# Reading the swaps in a minibinder against a Eubacterium replication initiator

The target was a Replication initiator A N-terminal domain-containing protein from Eubacterium, possibly just one domain of it. Its site spanned several helices and loops, mixing hydrophobic and charged side chains.

Target sequence: MLFDYFYGVEAEQYNFIRLPKLLMTQKEYCDISLESKLLYGLLLDRMSSSGKNKWVDEEERVYVIFPLTEIQKMMGVSKKKAMADLSELEEHGLIVRKHRGYRLPDVIYLMNLVA

Starting binder, 94 residues: GRRRRERRRERAVRRFFRRSMVEALEQLRELVREVDPSQRDDLYELAELNFKVFLNRVLQHLVARGLLSAEAADRIRADMQREFAEYVEEIRRE

The predicted pose of the binder on its target:
């Protein structure tokens, strides 16, 4: 069965994004928009793939590279909205962004959630 | 032919998303019990957004790999979003 086999292989590659309970339940995060909370979850999912092999800086900090256009496509939002969501996360201290020279996507460091 | 194979592939992709809906709805039910009641409406909206993001991630990869046409992906996205919203509404009324 071609599609059943295809489905099984694809299921292993695609995980439903689980949102952190702390982000959903803690009072200090209640002011963060729903879209920004989802973006943080997407960044966490990408970071778990990154930390194994590739995206570690010279100080051994794990980072992600997530082009704005990919965020737009995955979340189904405008460029302005994706930028606003990233800014909201940064304003709340949940991410730190670092520019990397010409035409390279920003490096994004995720900060641990505080219990 | 080609149209028949494409329809068969579409059905398999839809079946995959429907199974994923079960997992998403289980997560929603658990969170509904744990969040403050004043946050429940936001939670239902977030569940729909989270499923939409999952749809986009999977469909983007299938289209990029030539396994699904962009037109088919658009139809599947719309249908699965509608189906998920109906289930979320059922949970809201519970």
């Amino acid at each position: 069965m071609l599609f059943d086999y295809f489905y099984g292989v694809e299921a292993e590659q695609y995980n439903f994004i689980r949102l952190p309970k702390l982000l959903m339940t803690q009072k200090e995060y209640c002011d963060i928009s729903l879209e920004s909370k989802l973006l943080y979850g997407l960044l966490l999912d990408r970071m778990s793939s990154s930390g194994k092999n590739k995206w570690v800086d010279e100080e051994e900090r794990v980072y992600v590279i997530f082009p704005l256009t990919e965020i737009q496509k995955m979340m189904g939002v405008s460029k302005k909205k994706a930028m606003a969501d990233l800014s909201e996360l940064e304003e709340h201290g949940l991410i730190v962004r670092k520019h990397r020279g010409y035409r390279l996507p920003d490096v994004i460091y995720l900060m641990n959630l505080v219990a | 032919g080609r149209r028949r194979r494409e329809r068969r592939r579409e059905r398999a992709v839809r079946r995959f998303f429907r199974r994923s809906m079960v997992e998403a709805l289980e997560q929603l039910r658990e969170l509904v019990r744990e969040v403050d009641p004043s946050q429940r409406d936001d939670l239902y909206e977030l569940a729909e957004l989270n499923f939409k993001v999952f749809l986009n991630r999977v469909l983007q990869h299938l289209v990029a790999r030539g396994l699904l046409s962009a037109e088919a992906a658009d139809r599947i996205r719309a249908d699965m979003q509608r189906e998920f919203a109906e289930y979320v509404e059922e949970i809201r009324r519970e």

Nothing was tested at the bench: all structures and effects on binding were computed. The starting design, which could not be placed confidently on the target, served as the first lead. Every swap was in the binder, and each mutant was built from and compared with the current lead.

## Methionine in place of Gln60

Gln60, in helix 2, had no reliable contacts to assess. The swap was predicted to be tolerated, but the binder's position remained uncertain and the lead stayed.

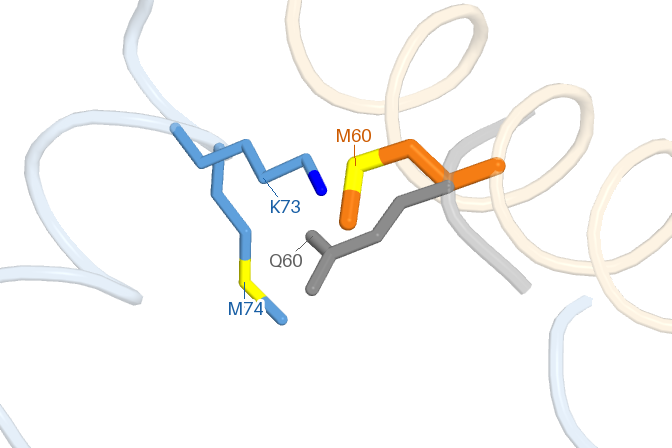
Methionine in place of Gln60 near target Lys73 and Met74, with the old side chain gray, the new one orange and target residues blue. In every panel, a dashed line is a polar contact in that particular model; the text follows the consensus of the predictions, so the two can differ.

## Lysine in place of Arg9, leucine in place of Ala12

Neither helix 1 residue had an established partner. Predicted affinity hardly moved. Leu12 rested against target Phe3 and Lys9 grazed target Leu2 and Phe3, evidently too little to matter.

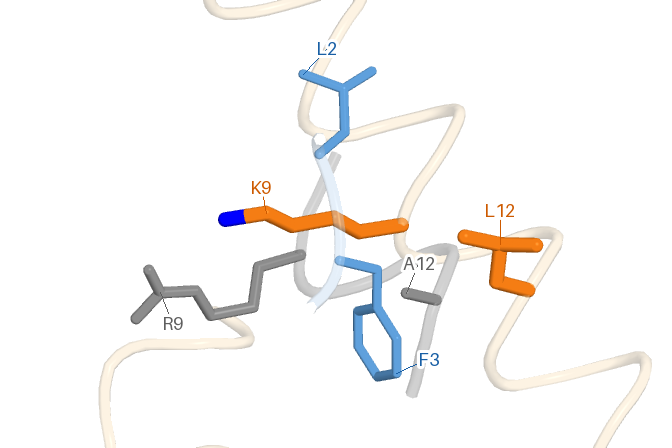
Lysine in place of Arg9 and leucine in place of Ala12, beside target Leu2 and Phe3.

## Proline in place of Glu23, arginine in place of Gln39

Glu23 in helix 1 and Gln39 in helix 2 likewise lacked defined contacts. The modelled interface improved, and this mutant became the current lead.

Arg39 hydrogen-bonded to the backbone of target Met24 and Thr25, despite the nearby positive charge of target Lys37. Pro23 only brushed target Arg18. The arginine may have anchored the binder, but the two swaps could not be credited separately.

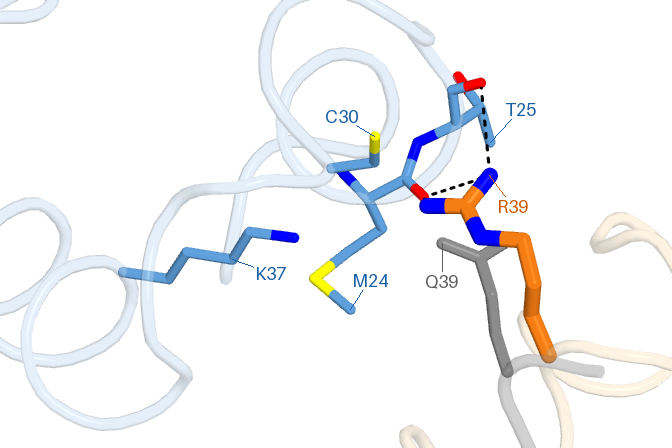
Arginine in place of Gln39, with target Met24, Thr25, Cys30 and Lys37.

## Threonine in place of Glu45

Glu45, in helix 2, lay against target Leu34. Predicted binding was essentially unchanged, and the lead stayed. Threonine kept that contact, suggesting that it did not depend on charge.

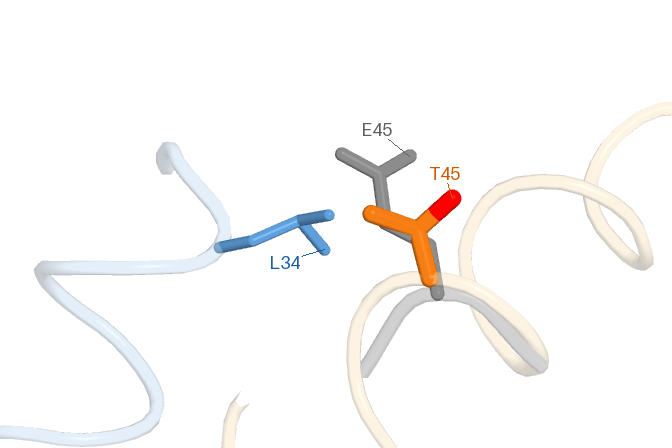
Threonine in place of Glu45, beside target Leu34.

## Leucine in place of Pro23

Pro23 had only its glancing contact with target Arg18. Leucine was predicted to weaken binding, and the binder's placement became uncertain. So faint a contact did not explain this; the larger side chain may have fitted poorly.

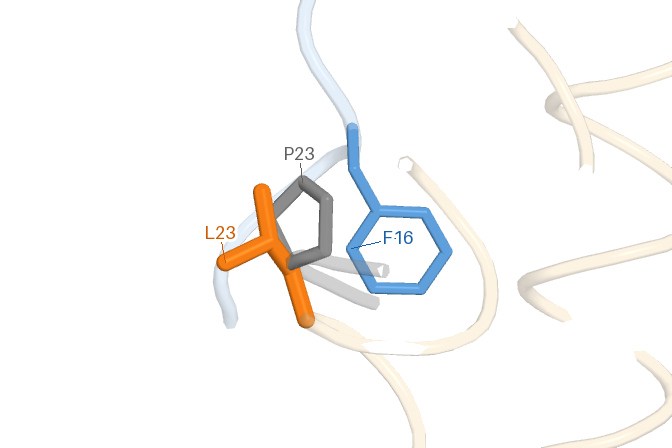
Leucine in place of Pro23, near target Phe16.

## Leucine in place of Arg57

Arg57, in helix 2, leaned on target Leu42 and Met74 and formed a salt bridge with target Asp45. The swap was predicted to be damaging. No dependable binding geometry remained, possibly because leucine supplied neither the charge pair nor suitable substitute packing.

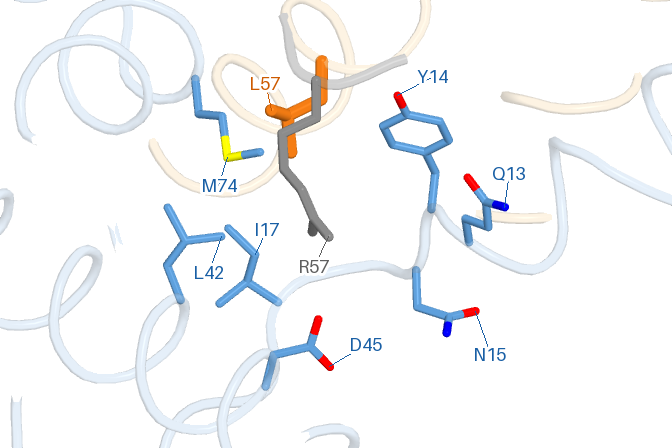
Leucine in place of Arg57, amid target residues including Leu42, Asp45 and Met74.

## Glutamate in place of Arg8, isoleucine in place of Arg39

Arg8, in helix 1, skimmed target Asp4, while Arg39 bonded to the target backbone. Predicted affinity decreased sharply, and the binder lost its defined position. Isoleucine's side chain could not make those hydrogen bonds, and glutamate may have repelled Asp4, so either swap could have contributed.

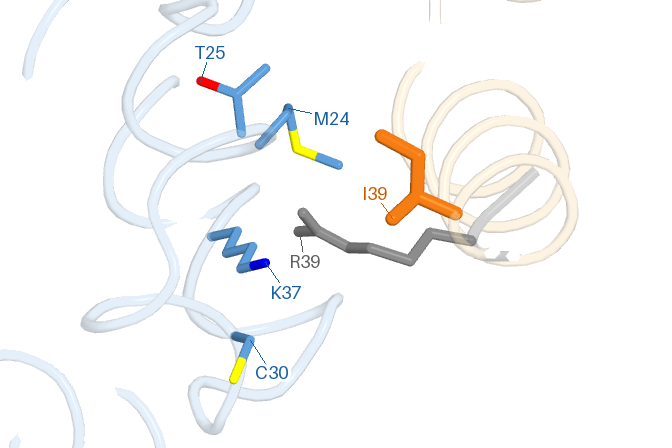
Isoleucine in place of Arg39, overlaid on the earlier design's pose with target Met24, Thr25, Cys30 and Lys37.

## Methionine in place of Ala24, tyrosine in place of Arg39

Ala24, in helix 1, sat against target Phe16, and Arg39 held the backbone of target Met24 and Thr25. The modelled interface deteriorated severely, leaving no trustworthy arrangement. Crowding at Phe16, loss of arginine's hydrogen bonds, or both were plausible causes.

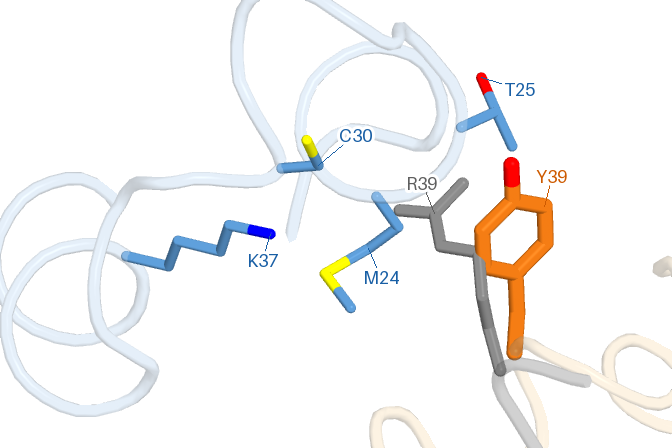
Tyrosine in place of Arg39, overlaid on the earlier design's pose with target Met24, Thr25, Cys30 and Lys37.

## Lysine in place of Arg65

Arg65, in helix 2, paired with target Glu10. The swap was predicted to be tolerated and was not kept. Lysine preserved the salt bridge, so either positive side chain seemed adequate, although binder Val53 lost touch with target Leu42.

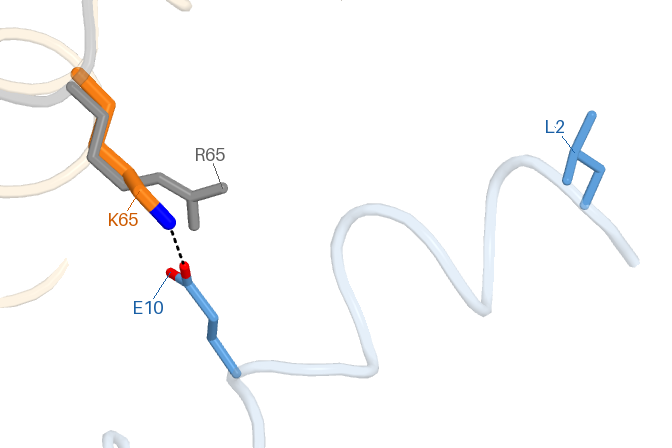
Lysine in place of Arg65, with target Leu2 and Glu10.

## Serine in place of Pro23, isoleucine in place of Arg57

Pro23 grazed target Arg18, and Arg57 engaged target Leu42, Asp45 and Met74. Together the swaps left predicted affinity about level, and the lead stayed.

Ser23 found no steady partner, and binder Glu30 lost its salt bridge to target Arg18. Ile57 nestled against target Tyr14 and Met74, perhaps compensating. The Asp45 salt bridge was therefore dispensable in this combination.

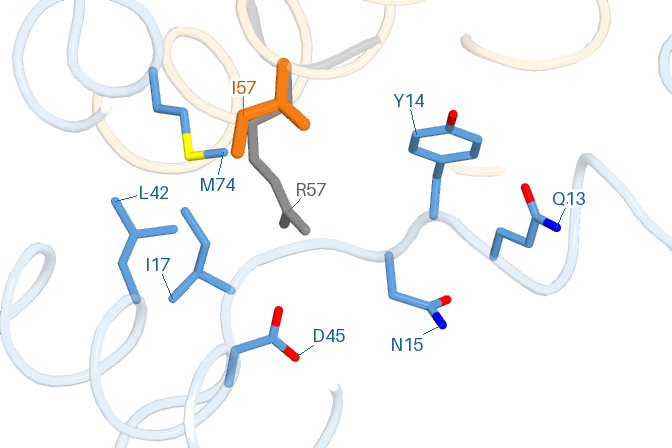
Isoleucine in place of Arg57, amid target residues including Tyr14, Asp45 and Met74.

## Methionine in place of Arg39

This time Arg39, with its bonds to the target backbone, was changed alone. The swap was predicted to destabilize the complex, and no clear placement emerged. Methionine is long and flexible too, which pointed to arginine's polar, charged tip as the useful part.

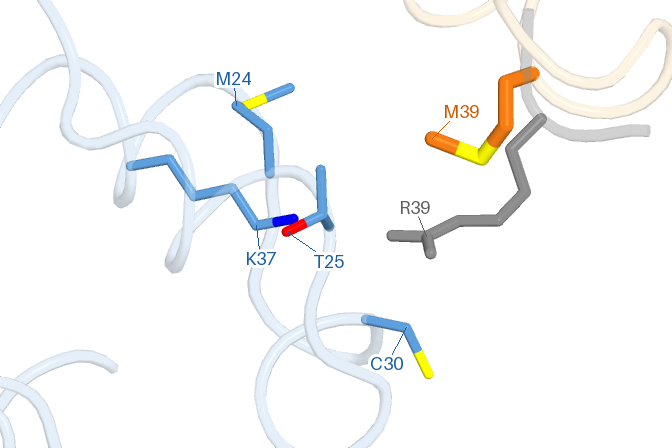
Methionine in place of Arg39, with target Met24, Thr25, Cys30 and Lys37.

## Tryptophan in place of Gln27

Gln27, in helix 1, rested on target Arg18. Tryptophan was predicted to strengthen binding and was carried forward. It spread across target Phe16, Arg18 and Leu19, while binder Leu43 gained contact with target Met24. The broad ring probably covered this partly hydrophobic loop better than glutamine could.

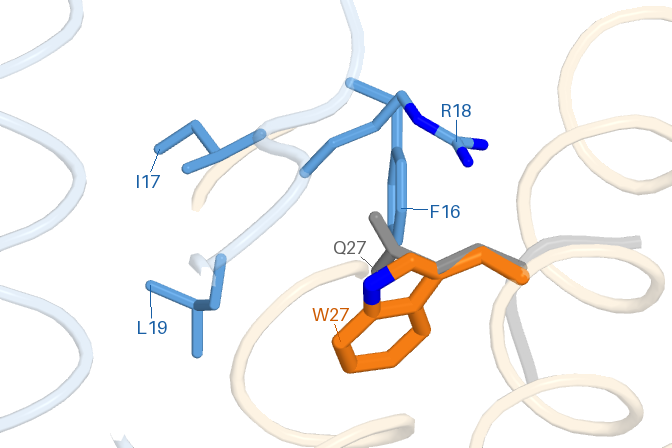
Tryptophan in place of Gln27, along target Phe16, Ile17, Arg18 and Leu19.

## Tyrosine in place of Leu67

Leu67, in a binder loop, had no consistent partner. Predicted binding stayed much the same, as did the lead. Tyr67 reached target Phe3 and binder Phe51 met target Phe16, but the extra packing brought no evident benefit.

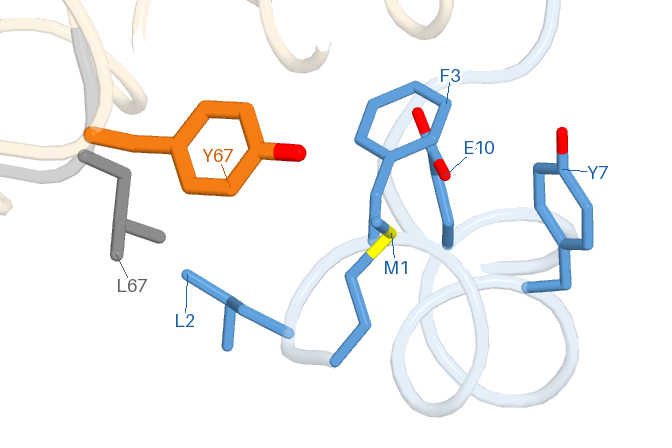
Tyrosine in place of Leu67, near target residues including Leu2, Phe3 and Tyr7.

## Threonine in place of Asn50

Asn50, in helix 2, touched target Phe16 and Leu38 and hydrogen-bonded to the backbone of target Ile17. Predicted affinity decreased.

Threonine packed against all three but lost the hydrogen bond, probably being too short to make it. Binder Val53 gained contact with Ile17, but binder Trp27 slipped off target Phe16 and Arg18, and the binder's Glu30 salt bridge to Arg18 broke.

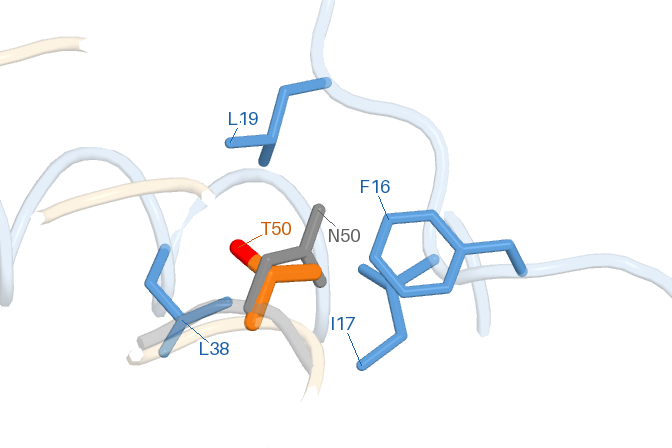
Threonine in place of Asn50, with target Phe16, Ile17, Leu19 and Leu38.

## Glycine in place of Ala24, threonine in place of Asn50

Both original residues contacted target Phe16, and Asn50 also bonded to the target backbone. The pair was predicted to be damaging.

Gly24 scarcely reached Phe16, and Thr50 again lacked the bond to Ile17. Elsewhere, binder Trp27 gained a backbone hydrogen bond to target Leu19, while binder Asn56 lost one to target Met74. Glycine evidently did not rescue threonine.

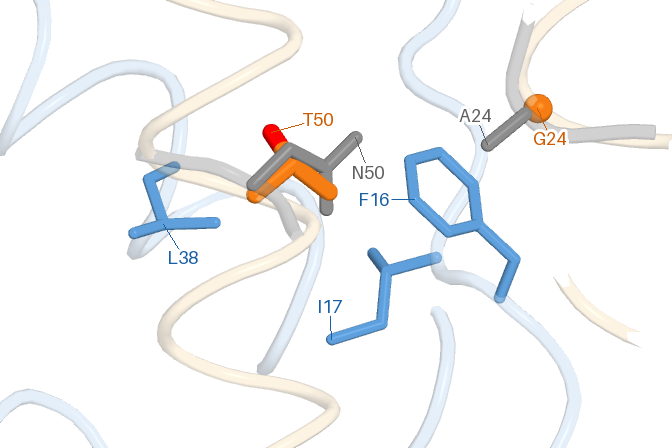
Glycine in place of Ala24 and threonine in place of Asn50, with target Phe16, Ile17 and Leu38.

## Histidine in place of Phe54, asparagine in place of Gln60

In helix 2, Phe54 covered target Tyr14, Asn15 and Phe16, while Gln60 touched target Lys73 and bonded to its backbone. This mutant was predicted to be advantageous and became the current lead.

His54 hydrogen-bonded to Tyr14's backbone, and Asn60 retained the Lys73 bond. Binder Asn56 and Arg57 gained packing on target Met74 and Ile17, respectively. A polar ring may have suited the loop backbone, though neither swap was tested alone.

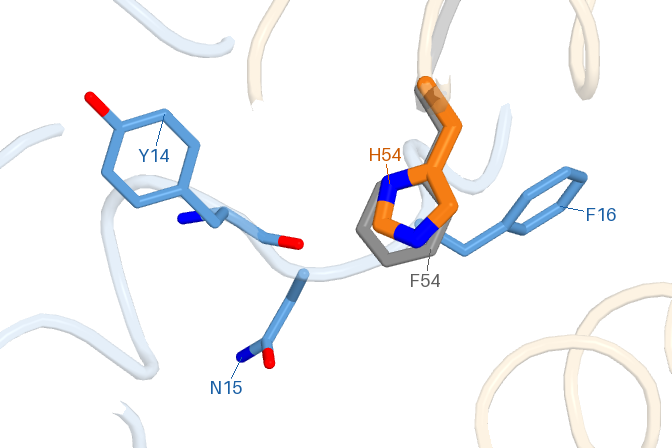
Histidine in place of Phe54, beside target Tyr14, Asn15 and Phe16.

## Alanine in place of Val53

Val53, in helix 2, pressed against target Leu38 and Leu42. Predicted affinity increased greatly, and alanine was kept.

Ala53 touched only Leu38. Binder Phe16 now met target Tyr14, Pro23 met target Phe16, and Glu30 met target Lys21, while other contacts lapsed, including Trp27's with target Phe16. Removing valine's branches probably let the helices settle more comfortably.

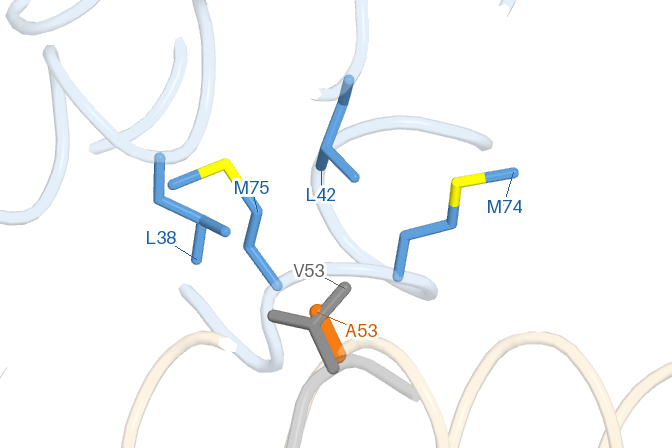
Alanine in place of Val53, with target Leu38, Leu42, Met74 and Met75.

## Threonine in place of Asn50, with Ala53 present

Asn50 now touched target Phe16, Leu19 and Leu38, still bonding to Ile17's backbone. The modelled interface deteriorated. Threonine packed on Phe16, Ile17 and Leu38 without that bond, and binder Pro23 left target Phe16. The missing hydrogen bond again seemed the likeliest cause.

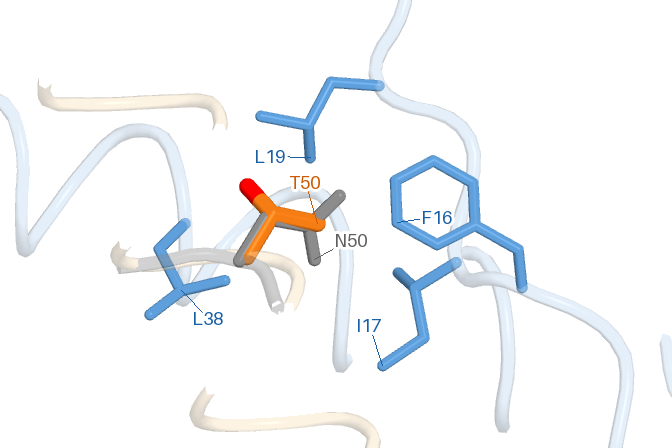
Threonine in place of Asn50, with target Phe16, Ile17, Leu19 and Leu38.

## The resulting design

The best design carried Pro23, Trp27, Arg39, Ala53, His54 and Asn60. It had a confidently modelled interface and far better predicted binding than the start.

Final binder: GRRRRERRRERAVRRFFRRSMVPALEWLRELVREVDPSRRDDLYELAELNFKAHLNRVLNHLVARGLLSAEAADRIRADMQREFAEYVEEIRRE

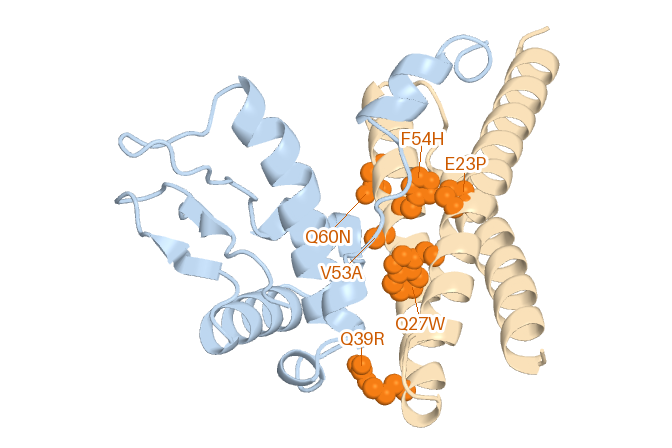
The final complex, with the target pale blue, the binder pale orange and side chains that differ from the start as orange spheres.

## What this target wants from a binder

The predictions favored close engagement of the target loop from Tyr14 to Leu19. That meant a broad aromatic at binder position 27, with tryptophan finally bonding to Leu19's backbone, and asparagine at 50 to bond to Ile17's backbone. Small alanine was favored at 53, facing target Leu38. Histidine at 54 was supported only as part of a pair, and ended up resting on target Phe16.

Arginine was preferred at binder position 39, although in the final model it lay against target Cys30 without its earlier backbone bonds. Binder Arg57 paired with target Asp45 and bonded to the backbone of target Gln13 and Asn15. Binder Glu30 and Glu34 complemented the target's Arg18 and Lys21 patch, while binder Leu31, Val35, Leu43, Leu46 and Leu49 covered the surface around target Met24 and Leu34.

The predictions argued against threonine at binder position 50, valine's extra bulk at 53, hydrophobic replacements at 39, and leucine at 23 or 57. Extra packing near target Phe3 offered no clear predicted gain.